# Designing a nanobody against a Devosia DUF86 protein

The target is a DUF86 domain-containing protein from Devosia, possibly just one domain of it.

Target sequence: MSDERIASHLDAIYDAASGAPEIIEHLSKAEFLTNRTAKLAAVMTLVIIGEAAARILQQHPEYAASHPEIPWPNIRSMRNRGAHGYDDLNFETVWDTVTNDLPVLAAQTKLLLGEFGGPLPPQIGS

Starting nanobody: DVQLVESGGGLVQPGGSLRLSCAASESSSNIPNIAWYRQGPGEQRELVAVILSLGFIKYADSVKGRFTISRDNAKNMVYLLMSNLRPEDTAVYYCNRFRDTPWGQGTQVTVSS

Predicted starting complex, target first:
């Protein structure tokens, strides 16, 4: 039961992180910074990922502690972006997160998902 | 936009330690992807360490096990703790957004007996 719950949260992270480049696929950074729809989609993606990490930390703290290669508390903090200041967000940092961090996170979560008996995931990044 | 300022350099003996600091000039709710680079005398600038916005970390092989990059979100600071320093670590050290091109002034680290 806890393995199924952990895998469910990891799958939510993987699905959101691996899909995030499509939000910006045809945009330069300058175009992203002026595209309200893409900015909203990017922020919501980060909130979704942060909520899933928060659930792993809350419900399965020993699992999170056994995987320190994933920066769980920092990922969790992303869920707050929808609550306190969309208009105050640094969208250059959101761009950097989507373009640099999320591919790494997707690759790491795919490796972790493989430990739950699925097919061996392809390697992405690093 | 966010401006980054390096500090903490100095003269240190071989085997010693220093901590470099990278500060944002303005408060921000999001900390950018930060890299430390260095350029020794007559050498090309090289990547030393990276901490991504979410906290993923990578080190150059030459410093792995001796240097530690870390972030303090409350203070909006990124640090590079340099331990077991060697003369070949002598360089100007720069912090910048990962893969960004405008460079600050850097902070000099000199390792000599």
């Amino acid at each position: 039961m806890s393995d199924e719950r952990i895998a469910s949260h990891l799958d939510a992270i993987y699905d959101a992180a691996s899909g995030a480049p499509e939000i910006i696929e045809h945009l330069s950074k300058a175009e992203f910074l002026t595209n309200r729809t893409a900015k909203l989609a990017a922020v919501m993606t980060l909130v979704i990922i942060g909520e899933a990490a928060a659930r792993i930390l809350q419900q399965h703290p020993e699992y999170a502690a056994s995987h320190p290669e994933i920066p769980w508390p920092n990922i969790r903090s992303m869920r707050n972006r929808g609550a306190h200041g969309y208009d105050d967000l640094n969208f250059e940092t959101v761009w950097d997160t989507v373009t640099n961090d999320l591919p790494v996170l997707a690759a790491q979560t795919k490796l972790l998902l493989g430990e739950f008996g699925g097919p061996l995931p392809p390697q992405i990044g690093s | 936009d966010v401006q980054l300022v390096e500090s903490g350099g100095g003269l240190v003996q071989p085997g010693g330690s220093l901590r470099l600091s990278c500060a944002a000039s303005e408060s921000s709710s999001n900390i950018p992807n930060i890299a430390w680079y260095r350029q020794g005398p007559g050498e090309q600038r090289e990547l030393v360490a990276v901490i991504l916005s979410l906290g993923f970390i990578k080190y150059a092989d030459s410093v792995k096990g001796r240097f530690t990059i870390s972030r303090d979100n409350a203070k909006n600071m990124v640090y590079l703790l340099m331990s077991n320093l060697r003369p070949e670590d002598t360089a100007v050290y720069y912090c910048n957004r990962f893969r960004d091109t405008p460079w600050g002034q850097g902070t000099q680290v000199t390792v000599s007996s």

The site is largely helical, with an acidic stretch (E92, D96, D101) and nonpolar residues nearby (P71, M78, V104, L105). All structures and binding outcomes here come from computation, not measurement.

Numbering runs sequentially along each chain, without an antibody scheme. Swaps are always in the binder, and the residues they touch are the target's. Each trial is compared with the parent, the best design so far.

## Trial 1: positions 28, 52 and 97

The swaps are S to G at position 28, L to R at 52 and R to F at 97. Binder S28 grazes N90, L52 rests against D101, and R97 forms salt bridges with E92 and D96 while lying near the like-charged K29.

The predicted effect is negative, and the parent stays. The variant has no reliable docking pose, so the loss cannot be traced to one swap.

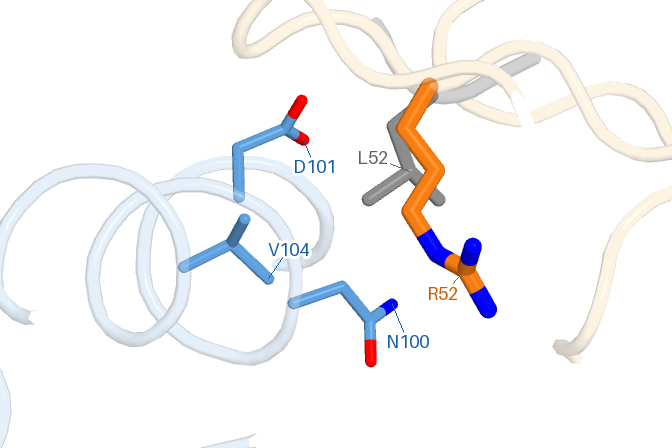
L to R at position 52, overlaid on the parent's pose near target N100, D101 and V104, with the old side chain gray, the new one orange and target residues blue. Here and below, any dashes link polar atoms that lie close in one sampled model; the description keeps to bonds found in a majority of the models.

## Trial 2: position 32

P to N at position 32 replaces a CDR1 proline that only brushes D96.

This variant comes out ahead in the prediction and becomes the parent. The asparagine hydrogen-bonds to and packs against T93 and D96, probably because its amide offers donors that proline lacks. Binder N30 also gains a hydrogen bond to E92, and binder F56 reaches D101.

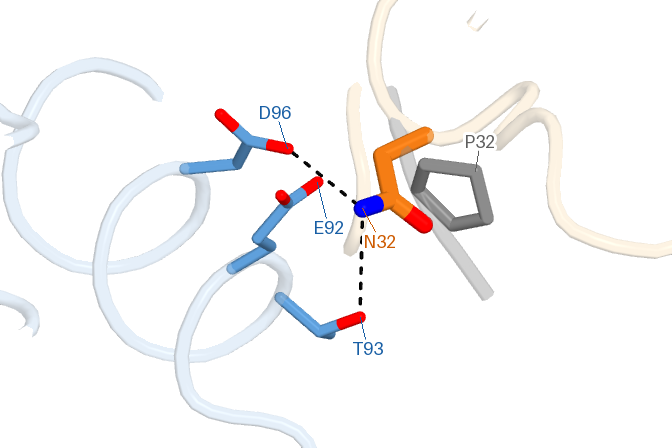
P to N at position 32, with target E92, T93 and D96.

## Trial 3: position 99

R to I at position 99 changes a CDR3 arginine in light contact with N100.

The calculation strongly disfavors it, and the parent is kept. Isoleucine makes no lasting target contact. So light a touch hardly explains the loss, though the positive charge may have complemented the acidic surface.

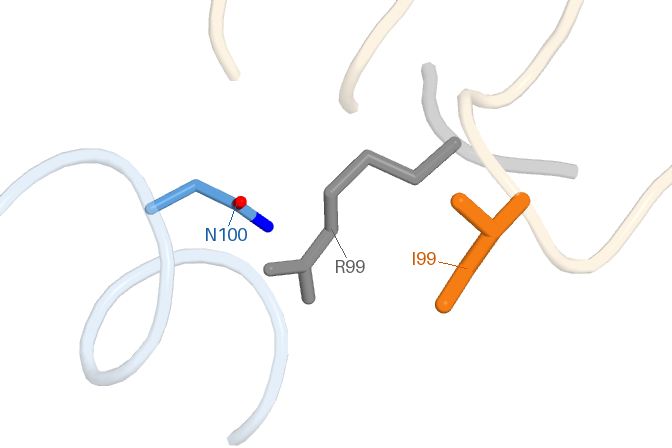
R to I at position 99, with target N100.

## Trial 4: positions 32 and 56

N to H at position 32 accompanies F to L at 56. The asparagine bonds to T93 and D96, and the phenylalanine lies against P71, D101, V104 and L105.

The pair is predicted to destabilize the complex greatly and is dropped. No dependable pose emerges. Leucine may cover the nonpolar patch less fully, or histidine may fit poorly.

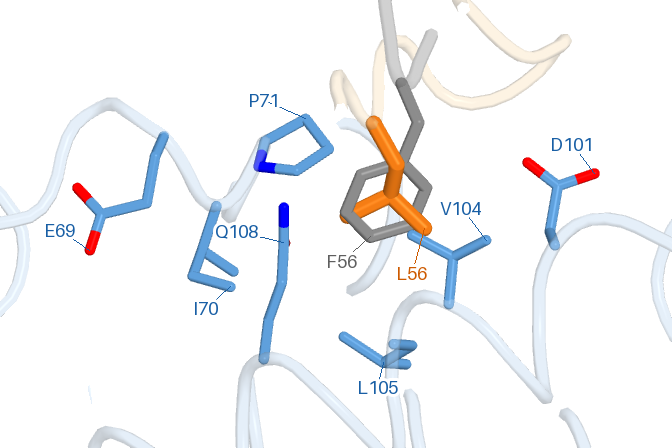
F to L at position 56, with target residues including P71, D101, V104 and L105.

## Trial 5: position 53

The swap is S to V at position 53 in CDR2. The serine hydrogen-bonds to T97 and makes a backbone hydrogen bond with D101.

The predicted effect is positive, giving a new parent. Valine keeps the backbone bond and trades the T97 bond for packing on T93 and D96. Binder F98 now meets N100, while binder N30 loses its E92 bond and binder N32 leaves T93. Filling space against the helix appears to outweigh the lost hydrogen bonds.

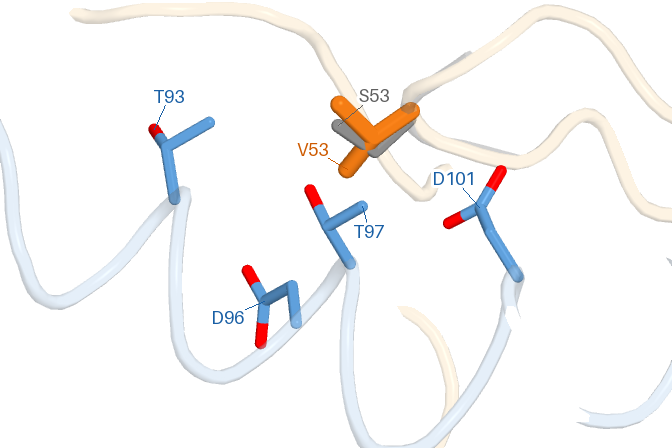
S to V at position 53, with target T93, D96, T97 and D101.

## Trial 6: positions 33, 54 and 56

This trial combines N to Y at position 33, L to K at 54 and F to M at 56. Binder N33 touches D96, and F56 covers P71, D101, V104 and L105. Binder L54 nestles among I75, M78, T97 and D101, with backbone hydrogen bonds to N74 and D101.

The variant falls far behind in the prediction and is discarded, with no trustworthy pose. Putting lysine's charge against I75 and M78 could be costly, but the other swaps may contribute.

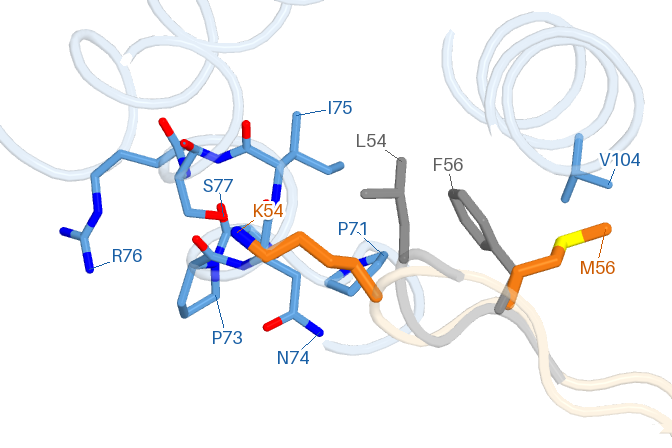
L to K at position 54 and F to M at 56, overlaid on the parent's pose near target P71, N74, I75 and V104.

## Trial 7: position 54

L to I at position 54 moves the branch point of the side chain that packs against I75, M78, T97 and D101.

The predicted effect is strongly negative, so leucine stays. Isoleucine keeps the backbone bonds and most of the packing but misses T97. Binder N32 gains hydrogen bonds to T93 and D96, yet binder N33 loses D96, and binder F98 and R99 lose N100. Shape seems to matter here, with earlier branching perhaps shifting how the other loops sit.

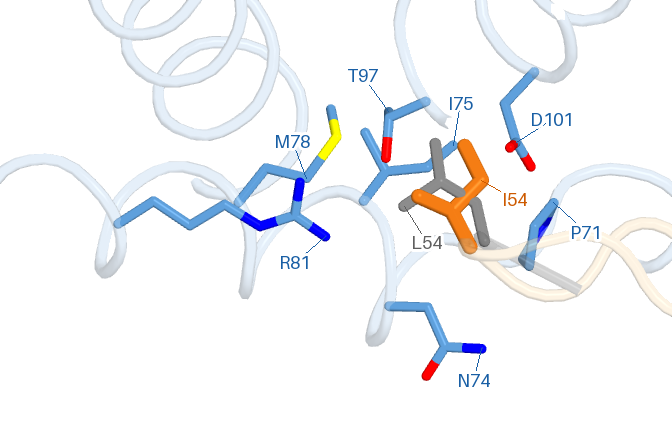
L to I at position 54, with target residues including N74, I75, M78, T97 and D101.

## Trial 8: positions 33 and 99

N to S at position 33 is paired with R to K at 99. In the parent, the asparagine packs against D96 and the arginine hydrogen-bonds to N100.

The calculation favors the pair, and both swaps carry forward. Serine bonds to D96 through backbone and side chain, while lysine keeps the positive charge but only skims N100. Binder N32 regains its T93 bond and packs on T93 and D96. A small hydroxyl plausibly lets CDR1 settle closer, although neither swap is isolated here.

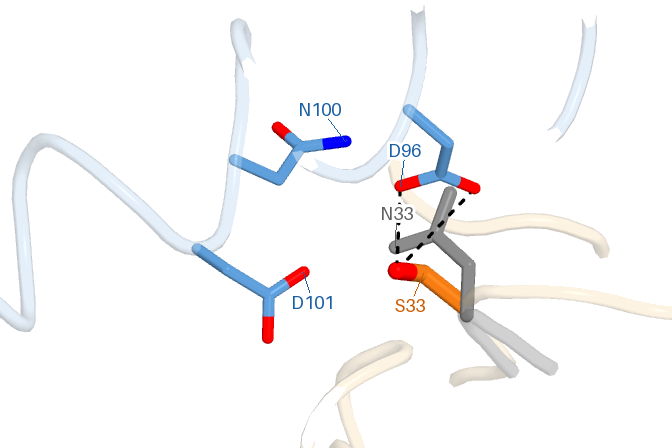
N to S at position 33, with target D96, N100 and D101.

## Trial 9: positions 33, 52 and 56

The swaps are S to R at position 33, L to R at 52 and F to D at 56. The serine bonds to D96, the leucine lies on N100 and D101, and the phenylalanine spans P71, D101, V104 and L105.

A large destabilization of the complex is predicted, and the parent stands. The variant cannot be placed with confidence. The arginines may crowd the interface, and aspartate would bring negative charge beside D101 and a nonpolar patch.

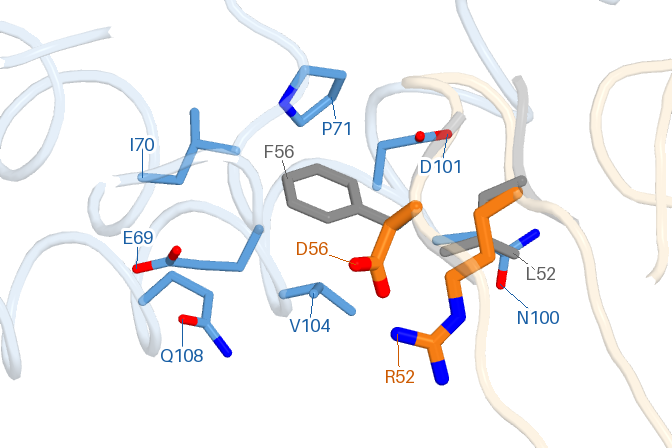
F to D at position 56 and L to R at 52, overlaid on the parent's pose near target P71, N100, D101 and V104.

## Trial 10: positions 32, 97 and 101

Here the swaps are N to M at position 32, R to V at 97 and T to G at 101. Binder N32 bonds to T93 and packs on T93 and D96. Binder R97 pairs with E92 but sits near K29, and binder T101 has no steady contact.

Together they are predicted to stabilize the complex, and the variant becomes the parent. Methionine stretches across E92, T93 and D96, valine just reaches D96, and glycine has no lasting contact. Binder N30 now bonds to and packs on N90, and the backbone of binder I31 bonds to T93. Better CDR1 seating and relief of repulsion from K29 may offset the lost salt bridge, but no swap can take sole credit.

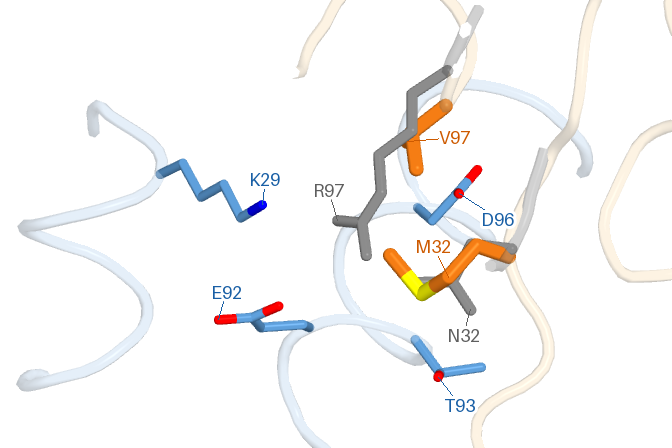
N to M at position 32 and R to V at 97, with target K29, E92, T93 and D96.

## Trial 11: position 99

K to S at position 99 shortens a side chain that skims N100.

Serine is disfavored by the calculation, and lysine remains. The faint N100 contact persists, so contacts do not explain the result. As with isoleucine, losing positive charge is a possible cause.

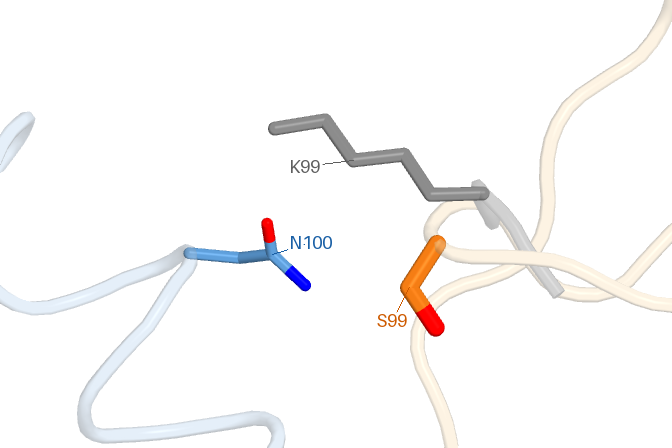
K to S at position 99, with target N100.

## Trial 12: positions 32 and 98

M to G at position 32 joins F to Y at 98. The methionine packs along E92, T93 and D96, and the phenylalanine against N100.

The variant comes out behind in the prediction and is not kept. Tyrosine still packs on N100, but glycine scarcely reaches D96, and binder N30 and I31 lose their hold on N90 and T93. This suggests, without isolating it, that methionine helps seat CDR1.

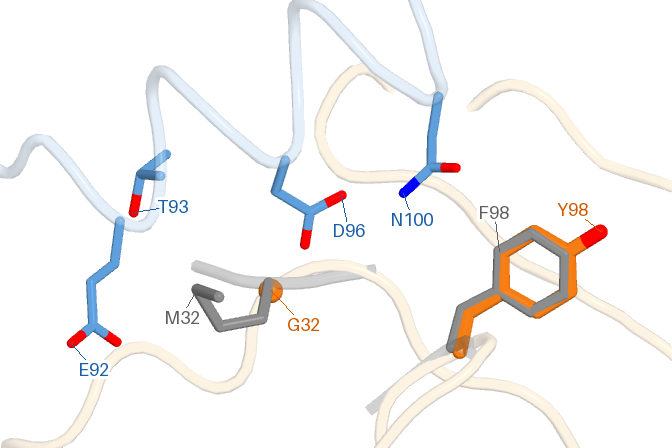
M to G at position 32 and F to Y at 98, with target E92, T93, D96 and N100.

## Trial 13: position 33

S to N at position 33 restores the starting residue in place of the serine bonded to D96.

The predicted effect is sharply negative, and serine stays. Asparagine packs on N100 instead, and binder M32 loses its packing on E92, T93 and D96. The larger side chain probably displaces the loop.

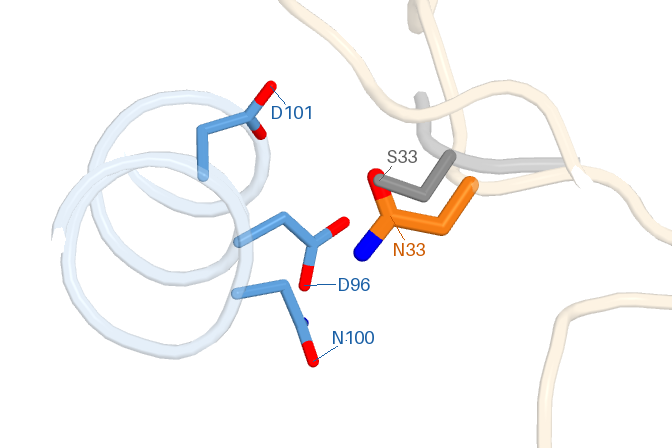
S to N at position 33, with target D96, N100 and D101.

## Trial 14: position 52

L to R at position 52 is now tried alone, replacing the leucine that rests on N100 and D101.

It is predicted to destabilize the complex severely and is rejected. Again no credible pose forms. Despite the nearby negative charge, arginine may be too long for this spot, which could also have contributed to trials 1 and 9.

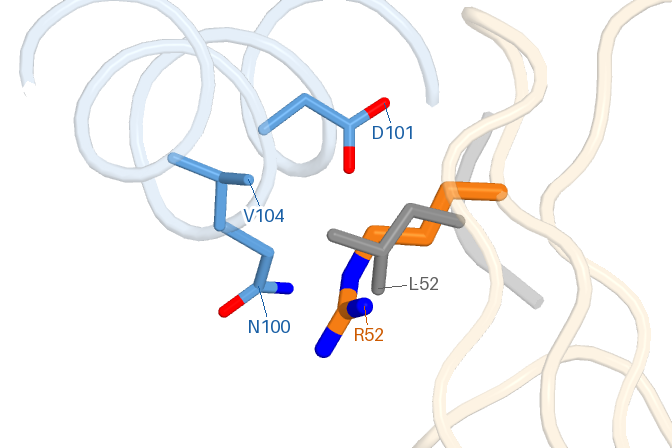
L to R at position 52, with target N100, D101 and V104.

## Trial 15: positions 32 and 55

M to I at position 32 comes with G to T at 55. The methionine covers E92, T93 and D96, while the glycine lightly touches N74 and D101.

The calculation disfavors the combination, leaving the parent in place. Threonine adds a hydrogen bond to N74, but isoleucine only grazes D96. It may lack methionine's reach, or the loop may need glycine's flexibility at 55.

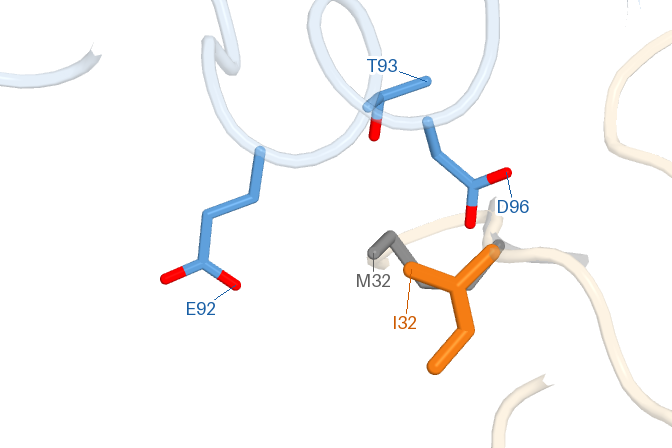
M to I at position 32, with target E92, T93 and D96.

## Trial 16: position 33

S to A at position 33 removes the hydroxyl from the residue hydrogen-bonded to D96.

Alanine comes out behind in the prediction, so serine is retained. It holds no steady contact, and binder M32 again loses its packing. Small size alone seems insufficient, with the hydroxyl likely anchoring the loop.

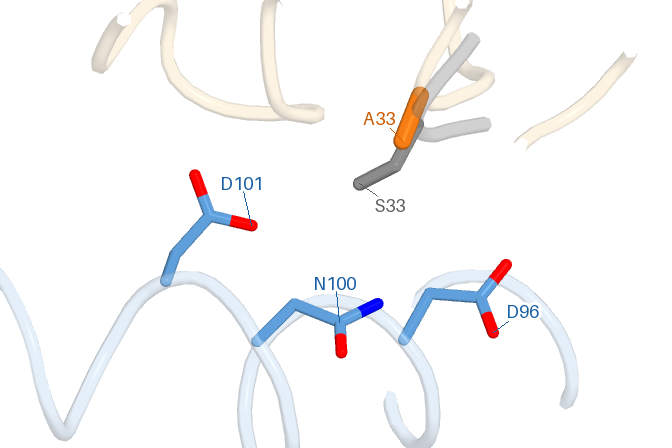
S to A at position 33, with target D96, N100 and D101.

## The best design

The variant from trial 10 is best overall, far ahead of the start in the prediction and with a confidently modelled interface. It differs from the start by M32, S33, V53, V97, K99 and G101.

Final sequence: DVQLVESGGGLVQPGGSLRLSCAASESSSNIMSIAWYRQGPGEQRELVAVILVLGFIKYADSVKGRFTISRDNAKNMVYLLMSNLRPEDTAVYYCNVFKDGPWGQGTQVTVSS

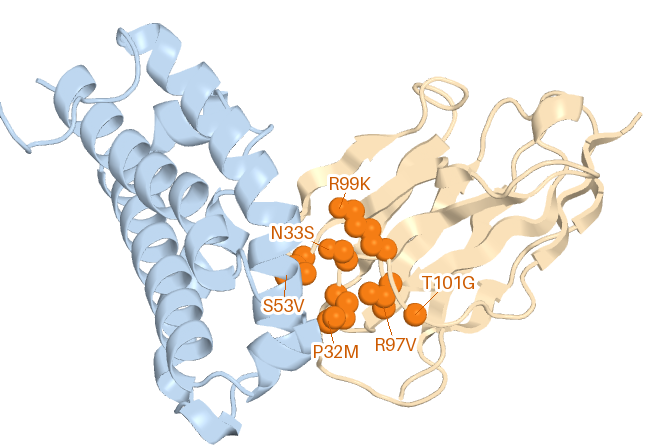
The final complex, with the target pale blue, the binder pale orange and side chains that differ from the start as orange spheres.

## What this target wants

In CDR1, the predictions favor serine at binder position 33, small and able to bond to target D96. Beside it, they favor a long, flexible side chain at 32 to pack along target E92, T93 and D96, although methionine was introduced only alongside other swaps.

In CDR2, they favor nonpolar side chains: leucine at 52, valine at 53 and leucine at 54, with the backbone at 53 and 54 bonding to target D101. Phenylalanine at 56 covers target P71, V104 and L105, though it was never swapped alone. In CDR3, binder F98 packs on target N100, a positive residue is preferred at 99, and the salt bridge from 97 appears dispensable.

The predictions argue against arginine at 52, isoleucine at 54, asparagine or alanine at 33, and isoleucine or serine at 99. Although the site is acidic, they favor close fit over added positive charge in the core of the interface.